Mutating a nanobody against a tail fiber assembly protein

The nanobody covered a surface of the tail fiber assembly protein made up of the amino terminus, an exposed strand edge, and a helix bearing tyrosine and leucine side chains. All structures and binding effects described here were predicted by computation, and none is an experimental finding.

Target sequence: MRFDSMKYYWNSANSQIYAFDREGSEDQFIFDGLELMTNEEVDQYYFKLNNPDPSVPPSSEIEVKWVAQEMEVIKEQLLRLEDEDPSALPGTERQWRDYRIALRAWKPGAEGFPYQNKRPKRPQ

Starting nanobody sequence: EVQLVESGGGLVQPGGSLRLSCAASGFTFGIYLMAWFRQAPGKEREFVAESYRGLPFVYGASVVGRFTMSRDDSKNTVYLQMNSLRAEDTAVYYCAAVEAGRYDYDDFYWGQGTLVTVSS

In silico complex, binder last:
């Protein structure tokens, strides 16, 4: 997870990333060999996290399991919307019901299945 | 149901070591970002480390060189090896998980936490 309050350093010696307070309160822990990452490099790192490596094979099994997990989320979310629970996720009941319809169609034969970057998206 | 169960906390002297474990269930482990946070008394929850498969680990500055996170996807478990412990490492340590591609702390699942006390 990227934090706007942090700046990021790359350690090429061990291929790890270190997050420091952006305002410098932790600068005493910076040591030789750390390279400050540019915003573009940090964006690229978190872009890969948010868009998984395409070398990971697409899998119908993974997508079917993901749909099952999302169906439980939708079930709880629709109850929260009915209750007018302030902890409900963004989106209207109609939008969440439409998302459920899209997930029912997310199966072999669907356009984009089983590629994760083509999944139906939750209401915003 | 998503569950995260931390273990391995306890009382340890300064300079000592502990290894925390977080067993995860109820989700497809390989598509989740796994993280460690900690919360000391009277302080806000602090980021410690995170892991997503195939990417470099990310560590908070205060634990650099002392803590090592590891991940065993076959056991749905993450670990935090804590070495050279100091009194300021005293906190409740939380395991957390969020599906990759989600952008919000509100989407995190949290474990119950395990207490680490560093005292002479």

Residues are numbered sequentially along each chain, not by an antibody scheme. At the start, the backbone of binder Phe57, Tyr59 and Ala61 paired with target Ile17 and Ala19. Side chains from all three CDR loops met the helix, while framework residues Phe37 and Phe47 lay against target Phe3. Each trial mutated the current lead, the best design up to that point.

In trial 1, predicted binding after Y32N and E50Y was worse than that of the starting design. Binder Tyr32 in CDR1 had made no steady contact, but Glu50 in CDR2 had hydrogen-bonded to target Tyr46 and the backbone of Met1. A bulky, neutral tyrosine would probably reproduce the carboxylate's bonds poorly, although the variant could not be placed reliably enough to tell.

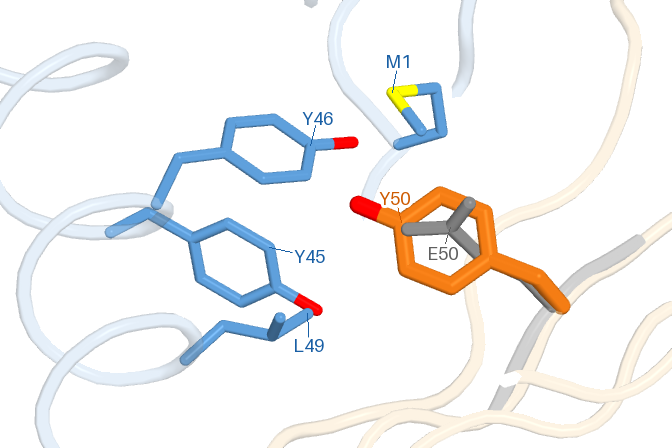
E50Y overlaid on the earlier pose near target Met1, Tyr45, Tyr46 and Leu49, with the old side chain gray, the new one orange and target residues blue. Only one of the repeated predictions is pictured each time, with dashes for its possible hydrogen bonds; the description keeps to bonds found in a majority of the models.

Trial 2 examined F27S with Y52H, and the computed result was a loss in binding. Binder Phe27 in CDR1 had no lasting partner, whereas Tyr52 in CDR2 had rested against target Leu49. The smaller, more polar histidine may have covered that leucine less well, but no dependable complex emerged.

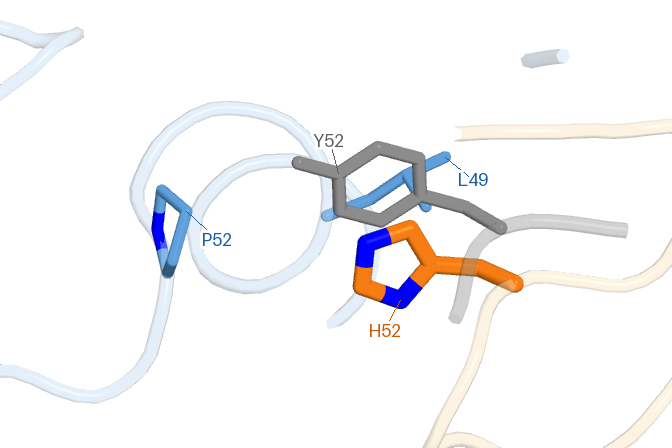
Y52H beside target Leu49 and Pro52.

With E50D and F108N, in trial 3, the nanobody was expected to bind less tightly, and its position became uncertain. Aspartate kept the charge of binder Glu50 but shortened its reach toward target Met1 and Tyr46. Asparagine removed the CDR3 ring that had lain against Met1. Either change could have loosened the hold on the amino terminus.

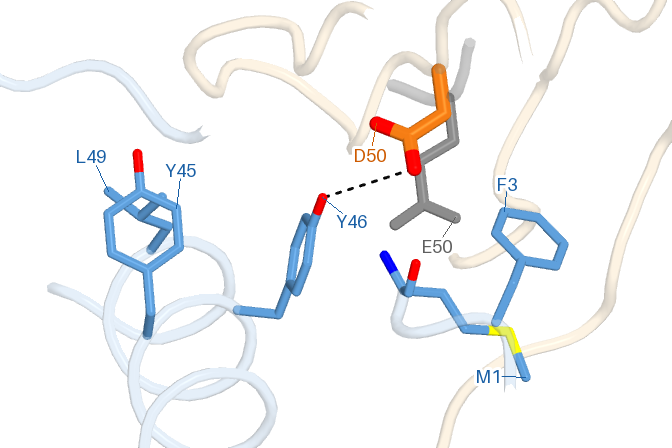
E50D with target Met1, Phe3, Tyr45, Tyr46 and Leu49.

In trial 4, L33Y and F57I were predicted to be detrimental to binding, so the starting design remained the current lead. Binder Leu33 in CDR1 had touched target Leu49, where a tyrosine might have been crowded. Phe57 in CDR2 had bonded to target Ile17 through its backbone, which isoleucine could also do in principle. No reliable structure was available to check either idea.

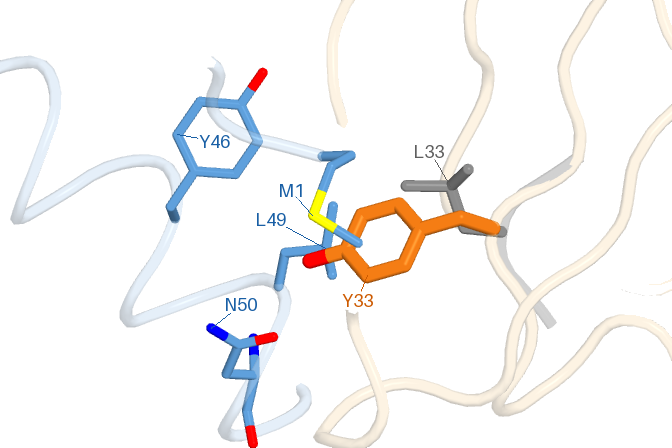
L33Y overlaid on the earlier pose near target Met1, Tyr46, Leu49 and Asn50.

Trial 5 evaluated G30L with Y52F, and the result was a tighter predicted binder. Position 30 in CDR1 made no steady contact before or after. Binder Phe52 kept the contact with target Leu49 and added Pro52, although binder Leu33 lost touch with Leu49. Together with the histidine result, this suggested that a nonpolar ring suited the leucine and proline patch, though neither mutation was tested alone. Both were carried forward.

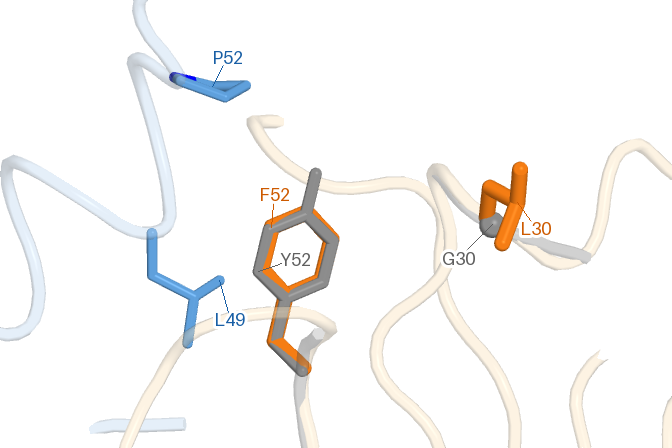
Y52F and G30L with target Leu49 and Pro52, the old binder overlaid on the new pose.

In trial 6, modelled binding after F57I and Y103Q was better than that of the current lead, and both were kept. Binder Ile57 preserved the backbone pairing with target Ile17 but gave up the contacts that Phe57 had by then made with Gln16. In CDR3, Tyr103 had lain against target Leu49 and Asn50, whereas glutamine only grazed Met1 and Asn50. These sparser contacts did not explain the gain.

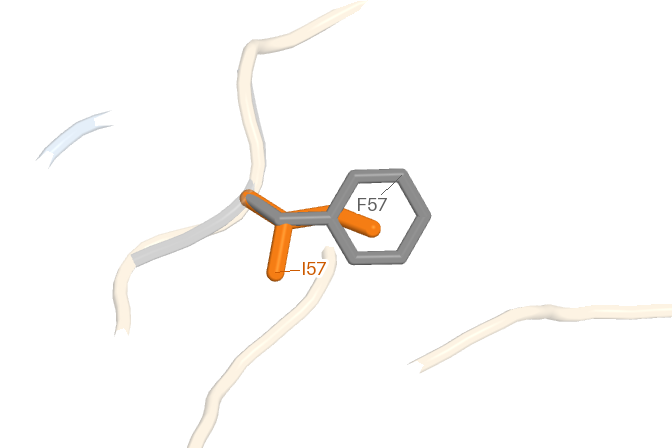
F57I, with the old binder overlaid on the new pose and no target residue near enough to draw.

Trial 7 examined L55R with F108M, and the prediction was a large loss in binding, with no trustworthy placement. Binder Leu55 in CDR2 had nestled against target Tyr45, Lys48 and Leu49. Arginine would bring a positive charge to a largely nonpolar patch beside a lysine, a plausible penalty. Replacing the Phe108 ring at target Met1 with a flexible chain may also have contributed.

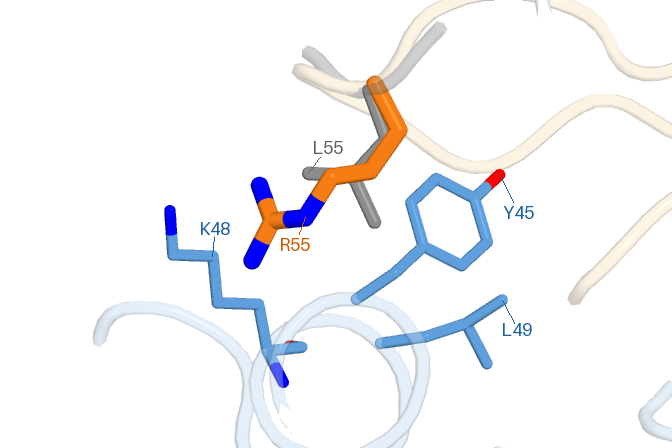
L55R overlaid on the earlier pose near target Tyr45, Lys48 and Leu49.

With E50D and L55F, in trial 8, the nanobody was expected to bind far less tightly. The shorter acid again put the bonds to target Met1 and Tyr46 at risk, while phenylalanine kept position 55 nonpolar but needed more room against the helix. The complex was too uncertain to interpret, and the two effects could not be separated.

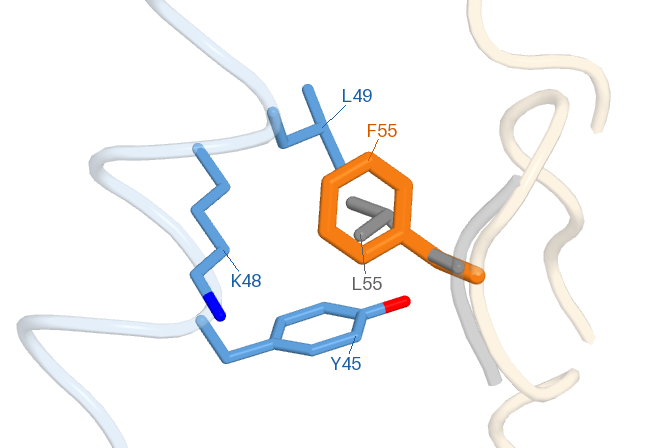
L55F overlaid on the earlier pose beside target Tyr45, Lys48 and Leu49.

In trial 9, I31V and L55P were predicted to be highly detrimental to binding, and no clear binding mode remained. Binder Ile31 in CDR1 had lacked a steady contact, making proline the likelier cause. It could not reach across target Tyr45, Lys48 and Leu49 as leucine had, and next to binder Pro56 it may have distorted the loop.

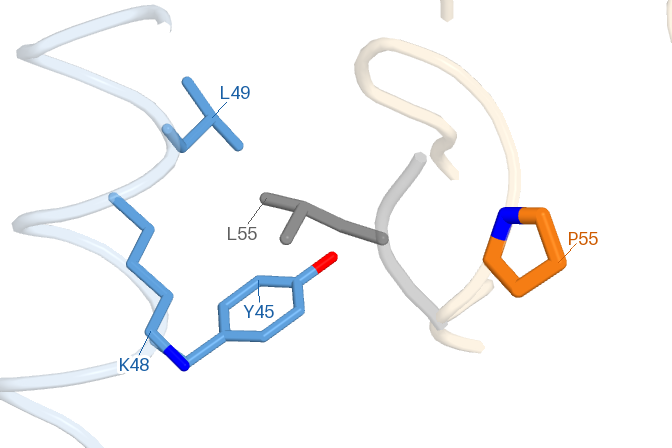
L55P overlaid on the earlier pose with target Tyr45, Lys48 and Leu49.

Trial 10 evaluated P56L with F108H, and the result was a much looser predicted binder that could not be positioned with confidence. Binder Pro56 had fitted among target Trp10, Ile17 and Tyr45, with a backbone hydrogen bond to Tyr45. Its compact, rigid ring probably suited this junction of strands and helix better than leucine. Histidine at 108 also offered target Met1 a more polar partner, so the cause remained ambiguous.

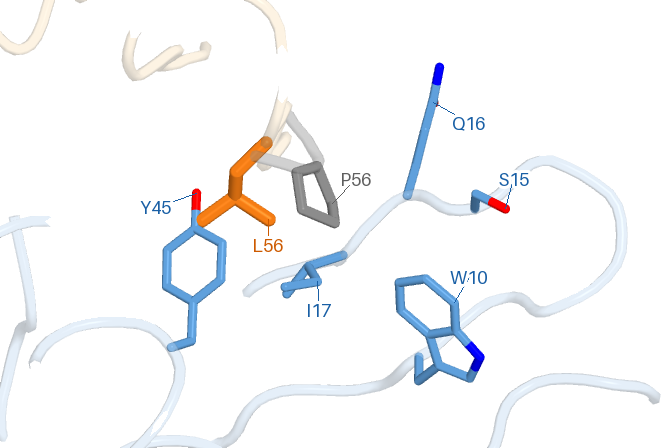
P56L overlaid on the earlier pose near target Trp10, Ser15, Gln16, Ile17 and Tyr45.

In trial 11, computed binding after Y59M and A100S was better than that of the current lead. Binder Met59 in CDR2 retained the backbone bonds to target Ile17 and Ala19 and the contact with Tyr18, but no longer touched Gln16. In CDR3, position 100 traded contact with target Pro52 for a hydrogen bond to the backbone of Leu49, and binder Gln103 gained one to the backbone of target Met1. These new polar bonds may have accounted for the improvement. Both mutations were retained.

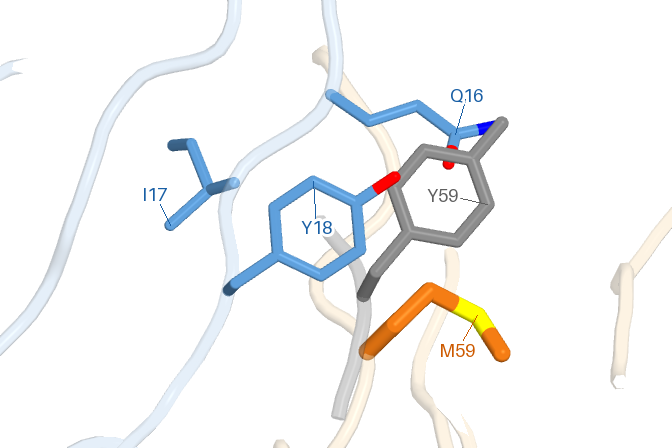
Y59M with target Gln16, Ile17 and Tyr18.

Trial 12 examined L30Y with I57A, and the modelled result was a loss in binding. Position 30 still had no steady partner, and binder Ala57 still paired with target Ile17. Elsewhere, binder Phe37 parted from target Phe3, and Gln103 lost its bond and packing with target Met1. Isoleucine favors an extended strand more than alanine does, so it may have steadied this segment, but the contacts at the mutated sites gave no explanation.

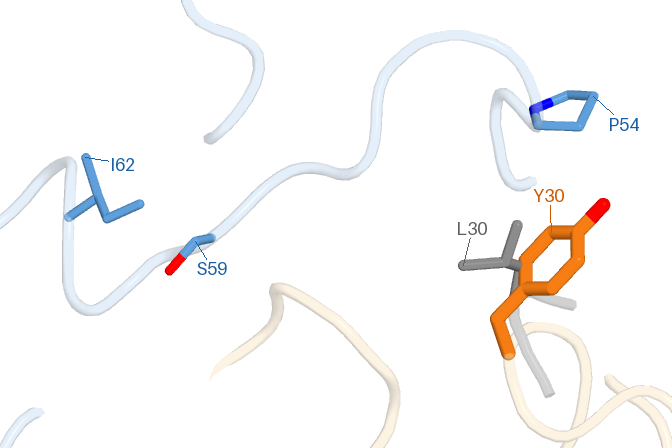
L30Y with target Pro54, Ser59 and Ile62.

With I31D and V98M, in trial 13, the nanobody was expected to bind more tightly, and this variant became the current lead. Binder Asp31, like isoleucine, made no steady contact. Met98 in CDR3 just brushed target Met1, where valine had had no regular partner. Binder Gln103 settled against target Asn50 but lost its bond to Met1. Such small shifts left the gain largely unexplained.

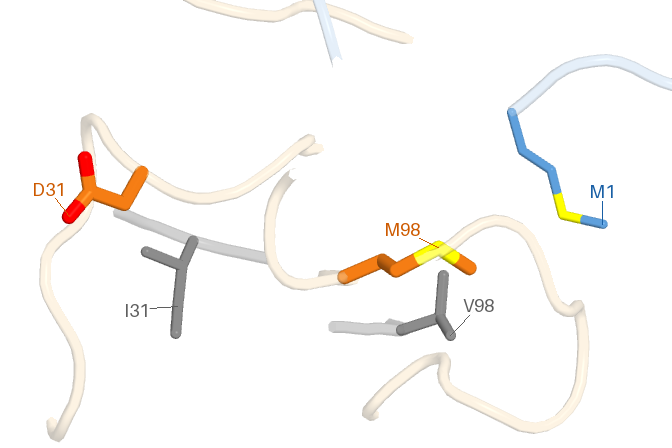
I31D and V98M with target Met1.

In trial 14, V58Y and Y105L were predicted to harm binding severely, leaving no credible complex. Binder Val58 in CDR2 had sat among target Tyr8, Ile17 and Tyr45, a space probably too small for tyrosine. Tyr105 in CDR3 had covered target Met1 and Phe3, which a leucine might do less fully. Either change, or both, could have been responsible.

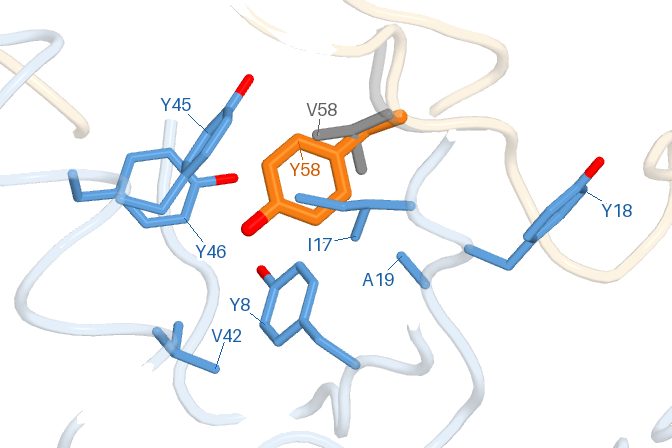
V58Y overlaid on the earlier pose among target Tyr8, Ile17, Tyr18, Ala19, Val42, Tyr45 and Tyr46.

Trial 15 evaluated L55F with G101S, and the result was a looser predicted binder. Binder Phe55 kept leucine's helix contacts and reached target Pro58 and Pro114, while binder Gly54 and Pro56 engaged target Ser60. However, the backbone bond from Gly101 in CDR3 to target Asn50 gave way to a glancing touch. Binder Leu33 and Ser100 also lost their hold on target Leu49, as did Val58 on target Tyr45. New peripheral contacts apparently did not repay losses along the helix. Because Phe55 could be accommodated here, E50D became the stronger suspect in trial 8, although the backgrounds differed.

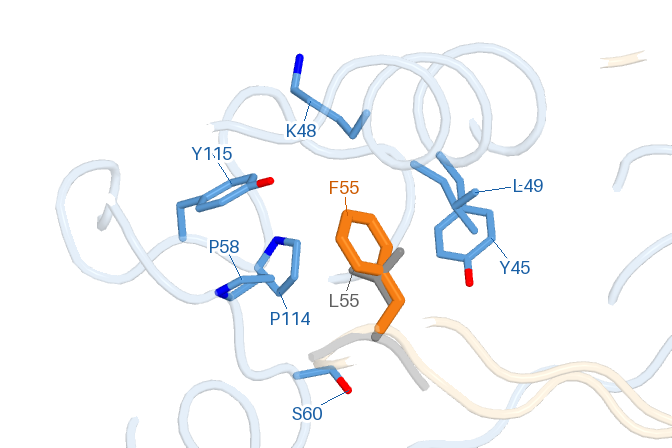
L55F with target Tyr45, Lys48, Leu49, Pro58, Ser60, Pro114 and Tyr115, the old binder overlaid on the new pose.

In trial 16, predicted binding after M59Y and Q103Y was far worse than that of the current lead. Both mutations restored starting residues. Binder Tyr59 regained target Gln16, Tyr103 lay against target Met1, Tyr46 and Asn50, and Pro56 added target Ser60 and Pro108. In the current lead, however, Gln103 hydrogen-bonded to target Asn50 and the backbone of Arg2, and tyrosine did neither. Those bonds may have been worth more than the added packing, though the effect of position 59 was not isolated.

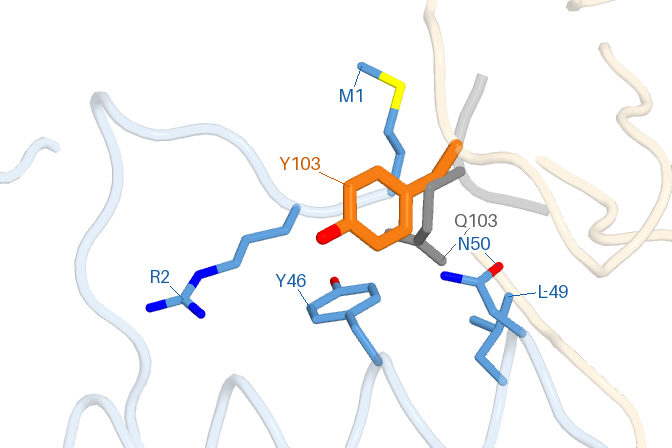
Q103Y with target Met1, Arg2, Tyr46, Leu49 and Asn50.

The best design was therefore the one from trial 13, carrying G30L, I31D, Y52F, F57I, Y59M, V98M, A100S and Y103Q. Its predicted binding was far better than that of the starting nanobody. Its interface was modelled with confidence, and in that model binder Thr28 and Leu30 also touched target Gln116.

Final nanobody sequence: EVQLVESGGGLVQPGGSLRLSCAASGFTFLDYLMAWFRQAPGKEREFVAESFRGLPIVMGASVVGRFTMSRDDSKNTVYLQMNSLRAEDTAVYYCAAMESGRQDYDDFYWGQGTLVTVSS

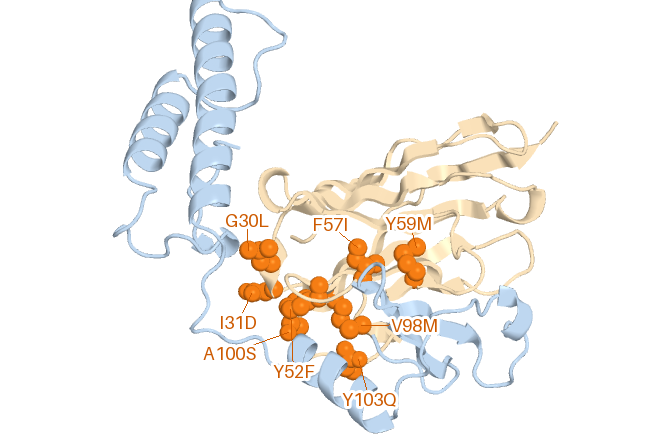
The final complex, with the target pale blue, the binder pale orange and side chains that differ from the start shown as orange spheres.

The predictions favored a binder that paired its backbone at positions 57, 59 and 61 with target Ile17 and Ala19, with isoleucine at 57 and methionine at 59. Compact Pro56 and Val58 filled the junction between the target's strands and helix, while nonpolar Leu33, Phe52 and Leu55 surrounded target Leu49. Aromatic binder residues at 37, 47, 105 and 108 covered target Met1 and Phe3, although the framework pair was never varied. The favored polar contacts came from a full-length glutamate at 50, a serine at 100, the backbone of Gly101 and a glutamine at 103, which together bonded to the amino terminus and the helix.

Since mutations always came in pairs, the cautions are inferences. The predictions argued against shortening or replacing binder Glu50, putting a positive charge or proline at 55, enlarging 33, 55, 56 or 58, and giving up the hydrophobic rings at 52, 105 or 108. They did not favor extra aromatic contact when it came at the cost of hydrogen bonds to target Arg2, Leu49 and Asn50.